Student: The target is a transcriptional regulator with an XRE-family HTH domain, from Leifsonia.

Target sequence: MEVAMSLVARIDSPESLGRAIEQARLLRGLSQRELARMLGTDQKYVWELENGKSTVAIQRLLRASDLLGVTLLAELDEKGTDQ

Starting nanobody: QVQLQESGGGLVQAGGSLRLSCAASERTSSIRATGWFRQGPGKEREFAAAIDSSGVLMYYADSVKGRFTISRDNDKNTVYLQMNSLKPDDTAVYYCAATVKRLRRLTDFPYSVDYWGQGTQVTVSS

Folding the sequences together gives this model.
Amino acid sequence: MEVAMSLVARIDSPESLGRAIEQARLLRGLSQRELARMLGTDQKYVWELENGKSTVAIQRLLRASDLLGVTLLAELDEKGTDQ
Amino acid sequence: QVQLQESGGGLVQAGGSLRLSCAASERTSSIRATGWFRQGPGKEREFAAAIDSSGVLMYYADSVKGRFTISRDNDKNTVYLQMNSLKPDDTAVYYCAATVKRLRRLTDFPYSVDYWGQGTQVTVSS
Repeated sequence: MEVAMSLVARIDSPESLGRAIEQARLLRGLSQRELARMLGTDQKYVWELENGKSTVAIQRLLRASDLLGVTLLAELDEKGTDQ
Repeated sequence: QVQLQESGGGLVQAGGSLRLSCAASERTSSIRATGWFRQGPGKEREFAAAIDSSGVLMYYADSVKGRFTISRDNDKNTVYLQMNSLKPDDTAVYYCAATVKRLRRLTDFPYSVDYWGQGTQVTVSS
């Protein structure tokens, strides 16, 4: 049976997106170094992402969502498989 | 000391909605997360929902997912539980709960409560 609970993040900024990624990583029991290896990057980059590093494209998407009244929600899967 | 006061409970027919409120009686800058538990007749108290102090992260028990929504106001002193599509099984005393402990994961909230409200009764009739 799947996880009986749901963790949800409201995404309205690069910072909240980063926090959602951090929580998803922690639900899967991954260190920042382990996630970095899976992404082909280093731990510093993962740290930066989780603290709100973003691109112009991401910033514009989030601003457009705000201006248009779009609420972005991320449901974080605790199942913990990357099969 | 943090004192939590629930309001909004009552009697509602199945399929109806209620909105619970939890107000902190003092400055809440030390609160790291707030949430709701419930205890139905003859049952143990169970976690229902939680929200972190920023309002970014929300955590729901599967039994209420999609029907209940936790939120907080702009000044972050009041937390709400919007309960839609209520069922007789939702009948319970609902308790507001808060922690001042730093939580690595919001999913640890049910095990880390520091303060409890006195509870508000929700009764869902069929």

Tutor: All structures and binding effects here are inferred by computation, not observed.

Student: Numbering the nanobody sequentially, what's the binding outcome of aspartate 52 to tyrosine, glycine 55 to valine and leucine 57 to valine?

Tutor: A large predicted reduction from the reference, our best design so far. No reliable complex emerges. These CDR2 edits remove Asp52's salt bridge to target Arg19 and shorten a side chain resting on target Ala9 and Gln23, but their effects can't be separated.

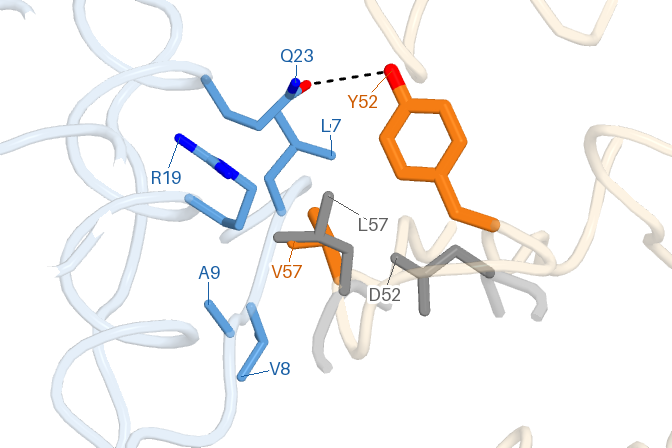
Leucine 57 to valine and aspartate 52 to tyrosine near target Ala9, Arg19 and Gln23, with old side chains gray, new ones orange and target residues blue. These views use one predicted model apiece and draw its polar contacts as dashes; the text counts only contacts that most of the models share.

Student: How do valine 56 to proline, leucine 106 to valine and threonine 107 to isoleucine change affinity?

Tutor: They probably lower it sharply, and the docking is uncertain. Val56 makes a backbone hydrogen bond with target Arg10, which proline, lacking an amide hydrogen, may disrupt. In CDR3, valine may also fall short of target Leu7, which Leu106 touches.

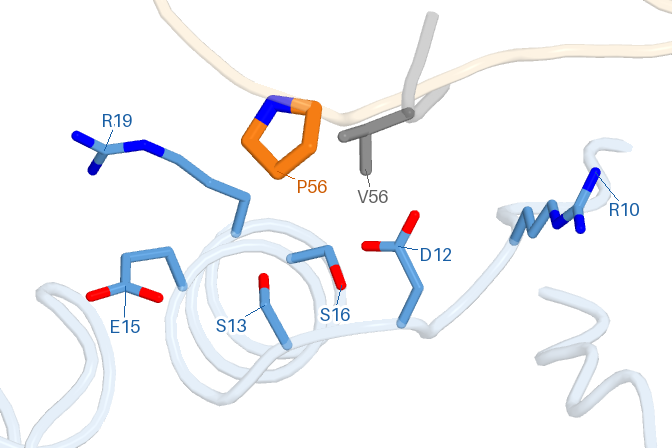
Valine 56 to proline beside target Arg10, Ser16 and Arg19.

Student: Evaluate aspartate 52 to asparagine with glycine 55 to serine: better binder, worse or equivalent?

Tutor: Much worse, by prediction, with no dependable binding mode. Asparagine lacks the charge to pair with target Arg19. Gly55 only grazes target Arg10, but replacing it could strain the loop.

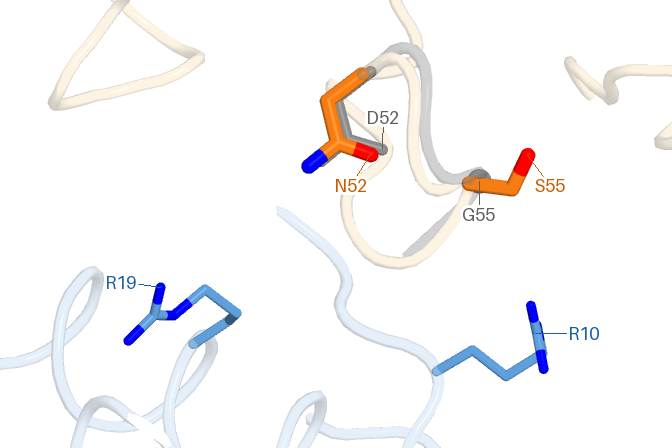
Aspartate 52 to asparagine and glycine 55 to serine, with target Arg10 and Arg19.

Student: Is it true that serine 54 to leucine, valine 56 to aspartate and tyrosine 59 to phenylalanine would leave binding unaffected?

Tutor: Yes, essentially unaffected in the model, so the reference stays. Leu54 leans on target Arg19, and Asp56 takes over the salt bridge from Asp52. Phe59 keeps target Met5 but loses Ser6 and Leu7. Gains and losses may cancel.

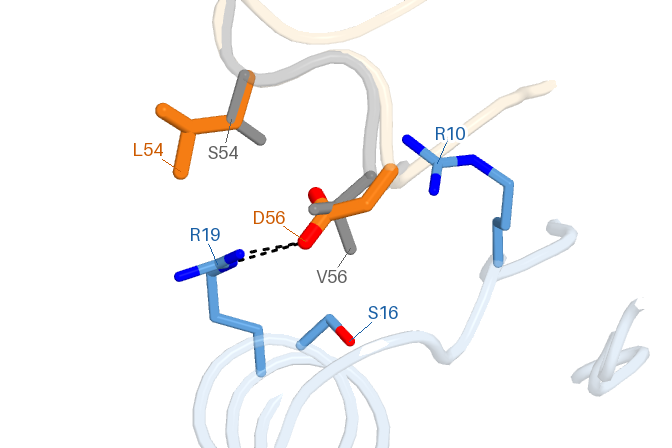
Valine 56 to aspartate and serine 54 to leucine near target Arg10, Ser16 and Arg19.

Student: True or false: valine 56 to tyrosine with arginine 105 to lysine changes binding very little.

Tutor: False; predicted binding deteriorates. Tyr56 adds packing against target Arg10, Lys105 still touches target Leu26, and Leu106 gains a backbone hydrogen bond to target Gln23. These contacts don't explain the decline.

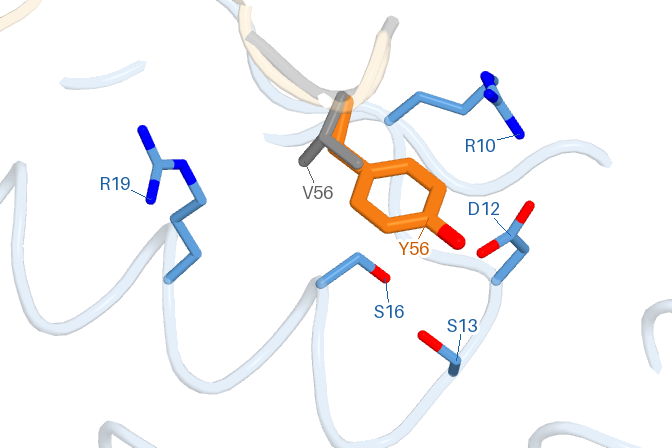
Valine 56 to tyrosine beside target Arg10 and Ser16.

Student: Pick the word for valine 56 to isoleucine, leucine 57 to asparagine and arginine 105 to serine: stronger or weaker?

Tutor: Far weaker, as computed, and the mutant finds no convincing placement. Polar Asn57 may be a poor partner for target Ala9, and little Ser105 may lose target Leu26.

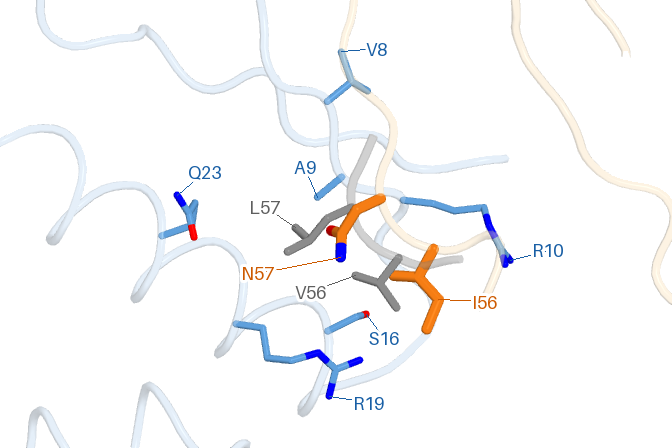
Valine 56 to isoleucine and leucine 57 to asparagine near target Ala9, Ser16 and Gln23.

Student: What's the binding outcome of valine 56 to glutamine with leucine 57 to phenylalanine?

Tutor: A predicted improvement, making this mutant the reference. Gln56 keeps the backbone pairing and adds hydrogen bonds to target Arg19 and the backbone of Arg10 and Ser16. Phe57 extends leucine's contacts to target Leu7, Arg19 and Ala20, bridging strand and helix. Leu106 shifts from target Leu7 to Gln23. Asp52's salt bridge disappears, so it seems dispensable here.

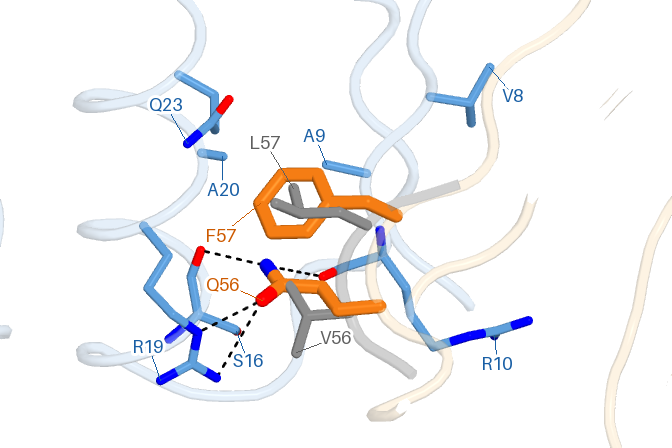
Valine 56 to glutamine and leucine 57 to phenylalanine among target Ala9, Arg10, Ser16, Arg19 and Ala20.

Student: How do phenylalanine 57 to glutamate and leucine 106 to threonine change affinity?

Tutor: They probably lower it greatly; no trustworthy complex forms. Glutamate would put a charge against nonpolar target Leu7, Ala9 and Ala20, which is likely costly. Threonine also offers less surface to target Gln23.

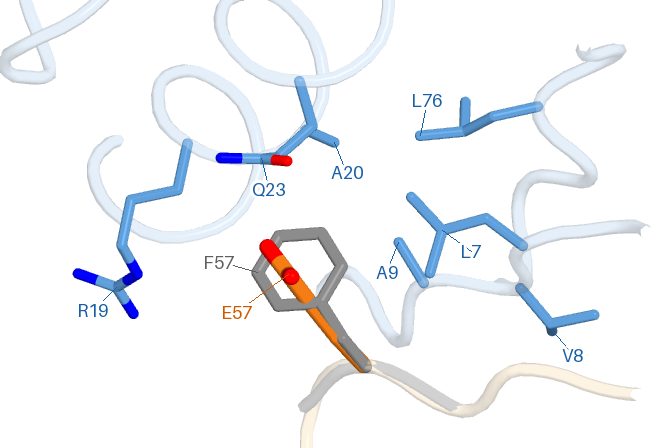
Phenylalanine 57 to glutamate, laid onto the earlier design's pose, near target Leu7, Ala9 and Ala20.

Student: Evaluate glutamine 56 to threonine with methionine 58 to tryptophan: better, worse or equivalent?

Tutor: A worse binder, the model says. Thr56 retains only the backbone bond to target Arg10, presumably too short for glutamine's other partners. Trp58 adds target Arg10 and Leu73 to its Val8 contact, but framework Tyr60 loses its backbone bond to target Ser6.

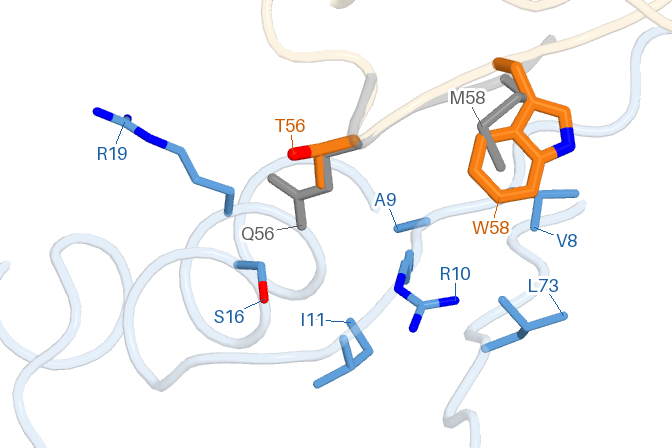
Glutamine 56 to threonine and methionine 58 to tryptophan, with target Val8, Arg10 and Leu73.

Student: Is it true that tyrosine 59 to methionine with valine 113 to isoleucine would leave binding unaffected?

Tutor: No, predicted binding rises, and both edits join the reference. Tyr59 lies against target Met5, Ser6 and Leu7, whereas Met59 touches just Leu7. Position 113 has no lasting target contact either way, so the contacts leave this gain unexplained.

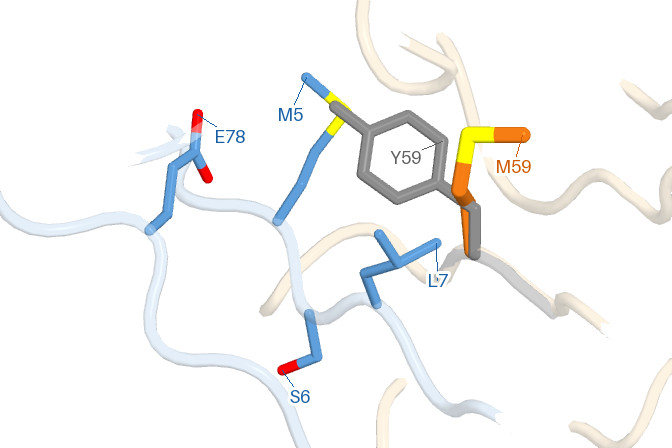
Tyrosine 59 to methionine beside target Met5, Ser6 and Leu7.

Student: True or false: phenylalanine 57 to tyrosine with arginine 105 to valine changes binding very little.

Tutor: False; modelled binding deteriorates badly. Tyr57 loses target Leu7, Arg19 and Ala20, perhaps because its hydroxyl doesn't fit between strand and helix. Val105 trades target Leu26 for Gln23, while Leu106 leaves Gln23 for Leu7.

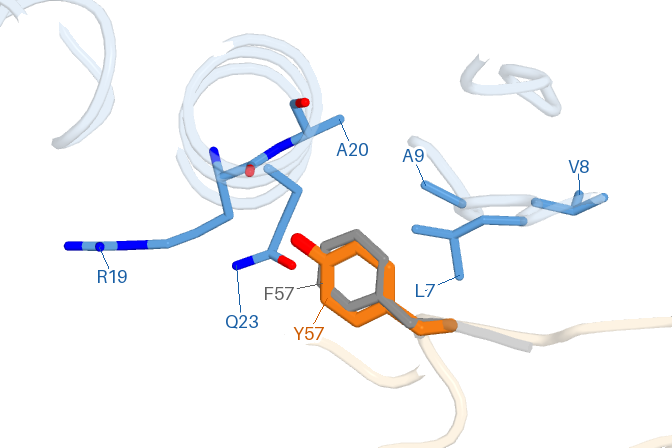
Phenylalanine 57 to tyrosine near target Leu7, Ala9, Ala20 and Gln23.

Student: Stronger or weaker: glutamine 56 to phenylalanine, phenylalanine 57 to methionine and arginine 105 to tyrosine?

Tutor: Much weaker, in the prediction. Phe56 covers target Arg19 and Ala20, which Met57 gives up, but its ring can't replace glutamine's hydrogen bonds. Tyr105 keeps target Leu26, yet neighbouring Arg104 and Leu106 lose their backbone bonds to target Gln23.

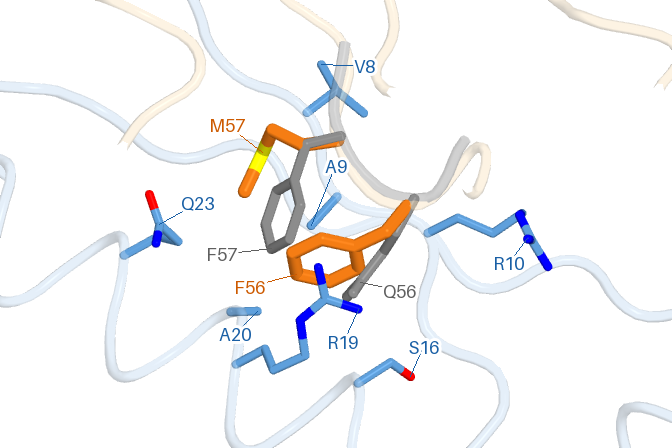
Glutamine 56 to phenylalanine and phenylalanine 57 to methionine, with target Ser16, Arg19, Ala20 and Gln23.

Student: What's the binding outcome of glutamine 56 to isoleucine with phenylalanine 57 to leucine?

Tutor: A steep predicted reduction. Ile56 touches target Ser16 and Arg19 without hydrogen bonding to them, and Leu57 reaches only target Ala9 and Gln23. Ordinary hydrophobic contact seems a poor substitute for the amide and ring together.

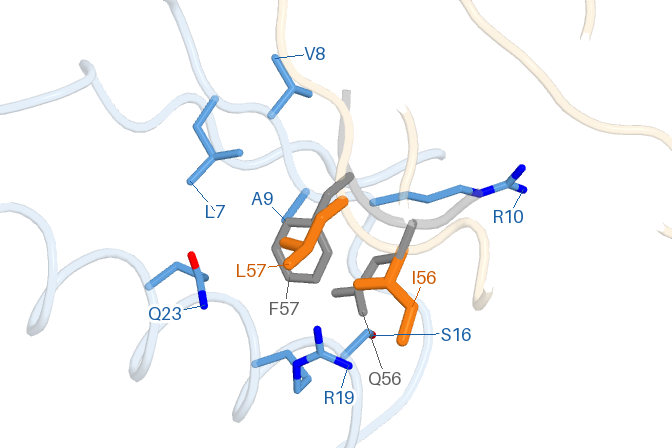
Glutamine 56 to isoleucine and phenylalanine 57 to leucine near target Ala9, Ser16, Arg19 and Gln23.

Student: How do threonine 28 to serine, leucine 106 to isoleucine and serine 112 to alanine change affinity?

Tutor: They probably raise it, and the reference takes all three. Ile106 holds target Gln23 as leucine does and also reaches Leu7. Arg105 gains a salt bridge to target Glu2, and framework Phe47 meets target Val3. Positions 28 and 112 make no persistent target contact, though they could help indirectly.

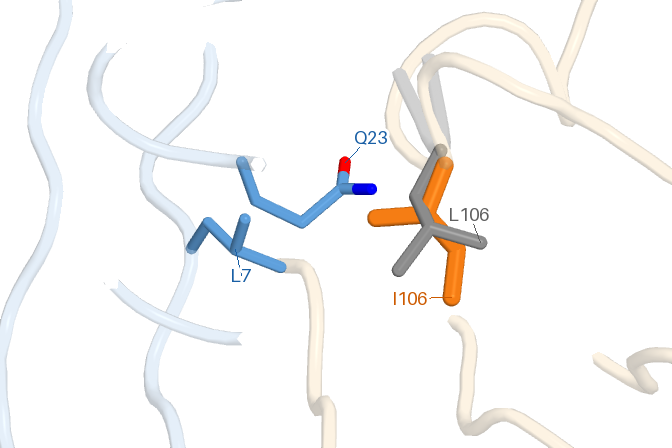
Leucine 106 to isoleucine with target Leu7 and Gln23.

Student: Evaluate glutamine 56 to phenylalanine with tyrosine 111 to asparagine: better, worse or equivalent?

Tutor: Predicted to be far worse. Phe56 again lacks the side-chain hydrogen bonds. In CDR3, Tyr111 hydrogen bonds to the backbone of target Met1 and Val3 and rests on Val3; Asn111 does neither. Arg105's salt bridge goes too, suggesting a looser hold on the target's N-terminus.

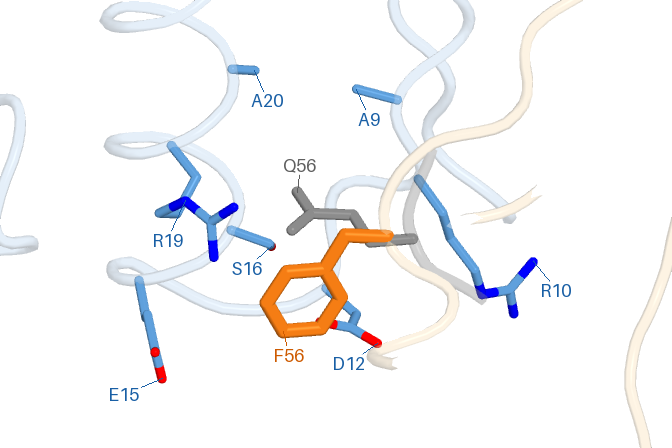
Glutamine 56 to phenylalanine beside target Arg10, Ser16 and Arg19.

Student: Is it true that methionine 58 to glutamine, arginine 105 to asparagine and isoleucine 106 to phenylalanine would leave binding unaffected?

Tutor: No, binding is expected to drop. Gln58 keeps the backbone bond to target Val8 but loses the packing there. Neutral Asn105 forfeits the salt bridge to target Glu2, and Phe106 stops pressing on target Gln23, though its backbone bond survives. Any of these could contribute.

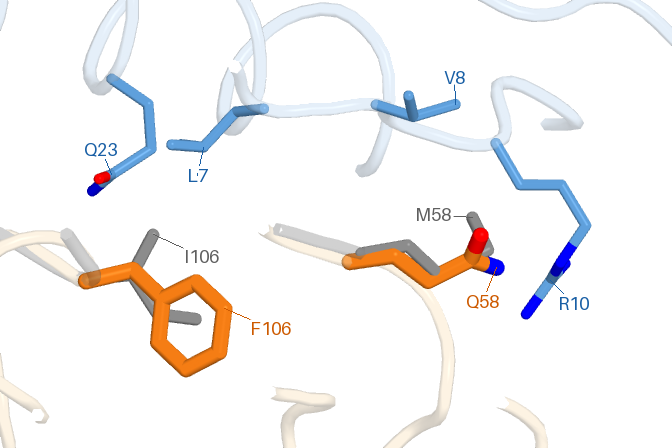
Methionine 58 to glutamine and isoleucine 106 to phenylalanine near target Leu7, Val8 and Gln23.

Student: True or false: glutamine 56 to isoleucine, methionine 59 to tyrosine and isoleucine 106 to methionine change binding very little.

Tutor: False; computed binding falls sharply. Tyr59 covers more of the target strand, but Ile56 sheds glutamine's side-chain hydrogen bonds, Met106 loses packing on target Gln23, and Arg105 parts from target Glu2. Those losses plausibly dominate.

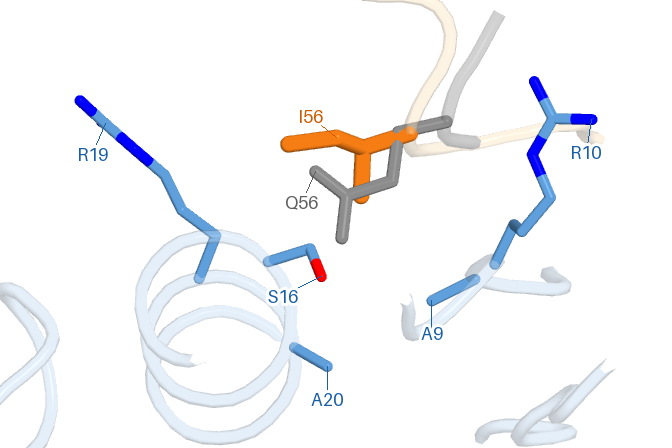
Glutamine 56 to isoleucine near target Arg10, Ser16 and Arg19.

Student: Which design comes out best?

Tutor: The one with Ser28, Gln56, Phe57, Met59, Ile106, Ala112 and Ile113. Its interface is confidently modelled, and it is predicted to bind far better than the start.

Its sequence: QVQLQESGGGLVQAGGSLRLSCAASERSSSIRATGWFRQGPGKEREFAAAIDSSGQFMMYADSVKGRFTISRDNDKNTVYLQMNSLKPDDTAVYYCAATVKRLRRITDFPYAIDYWGQGTQVTVSS

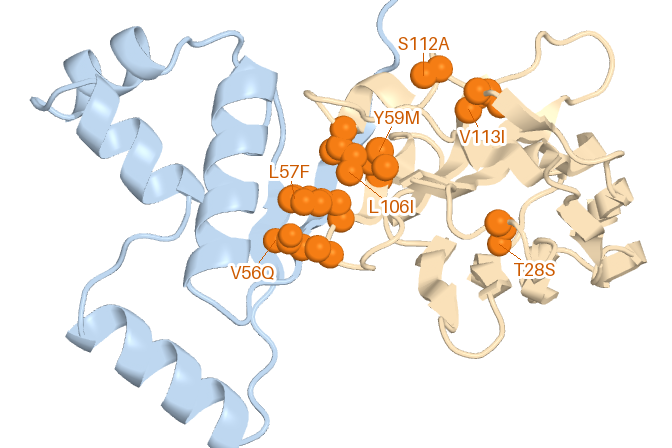
The final complex, target pale blue and binder pale orange, with side chains that differ from the start as orange spheres.

Student: So what does this target want from a binder?

Tutor: The predictions favor backbone pairing along its N-terminal stretch, with binder positions 56, 58, 60 and 62 meeting target Arg10, Val8, Ser6 and Ala4. At binder position 56 they favor glutamine's long, hydrogen-bonding side chain, and at 57 a phenylalanine ring between strand and helix. Methionines at 58 and 59 supply nonpolar contact with target Val8 and Met5.

In CDR3, they favor positively charged Arg105 by target Glu2 and Leu26, branched Ile106 against target Leu7 and Gln23, and Tyr111 holding the target's N-terminus.

They argue against proline or hydrophobic replacements for Gln56, smaller or more polar residues at 57, and giving up Arg105. Every mutant combines edits, so these preferences are inferences, and extra contact alone doesn't ensure better predicted binding.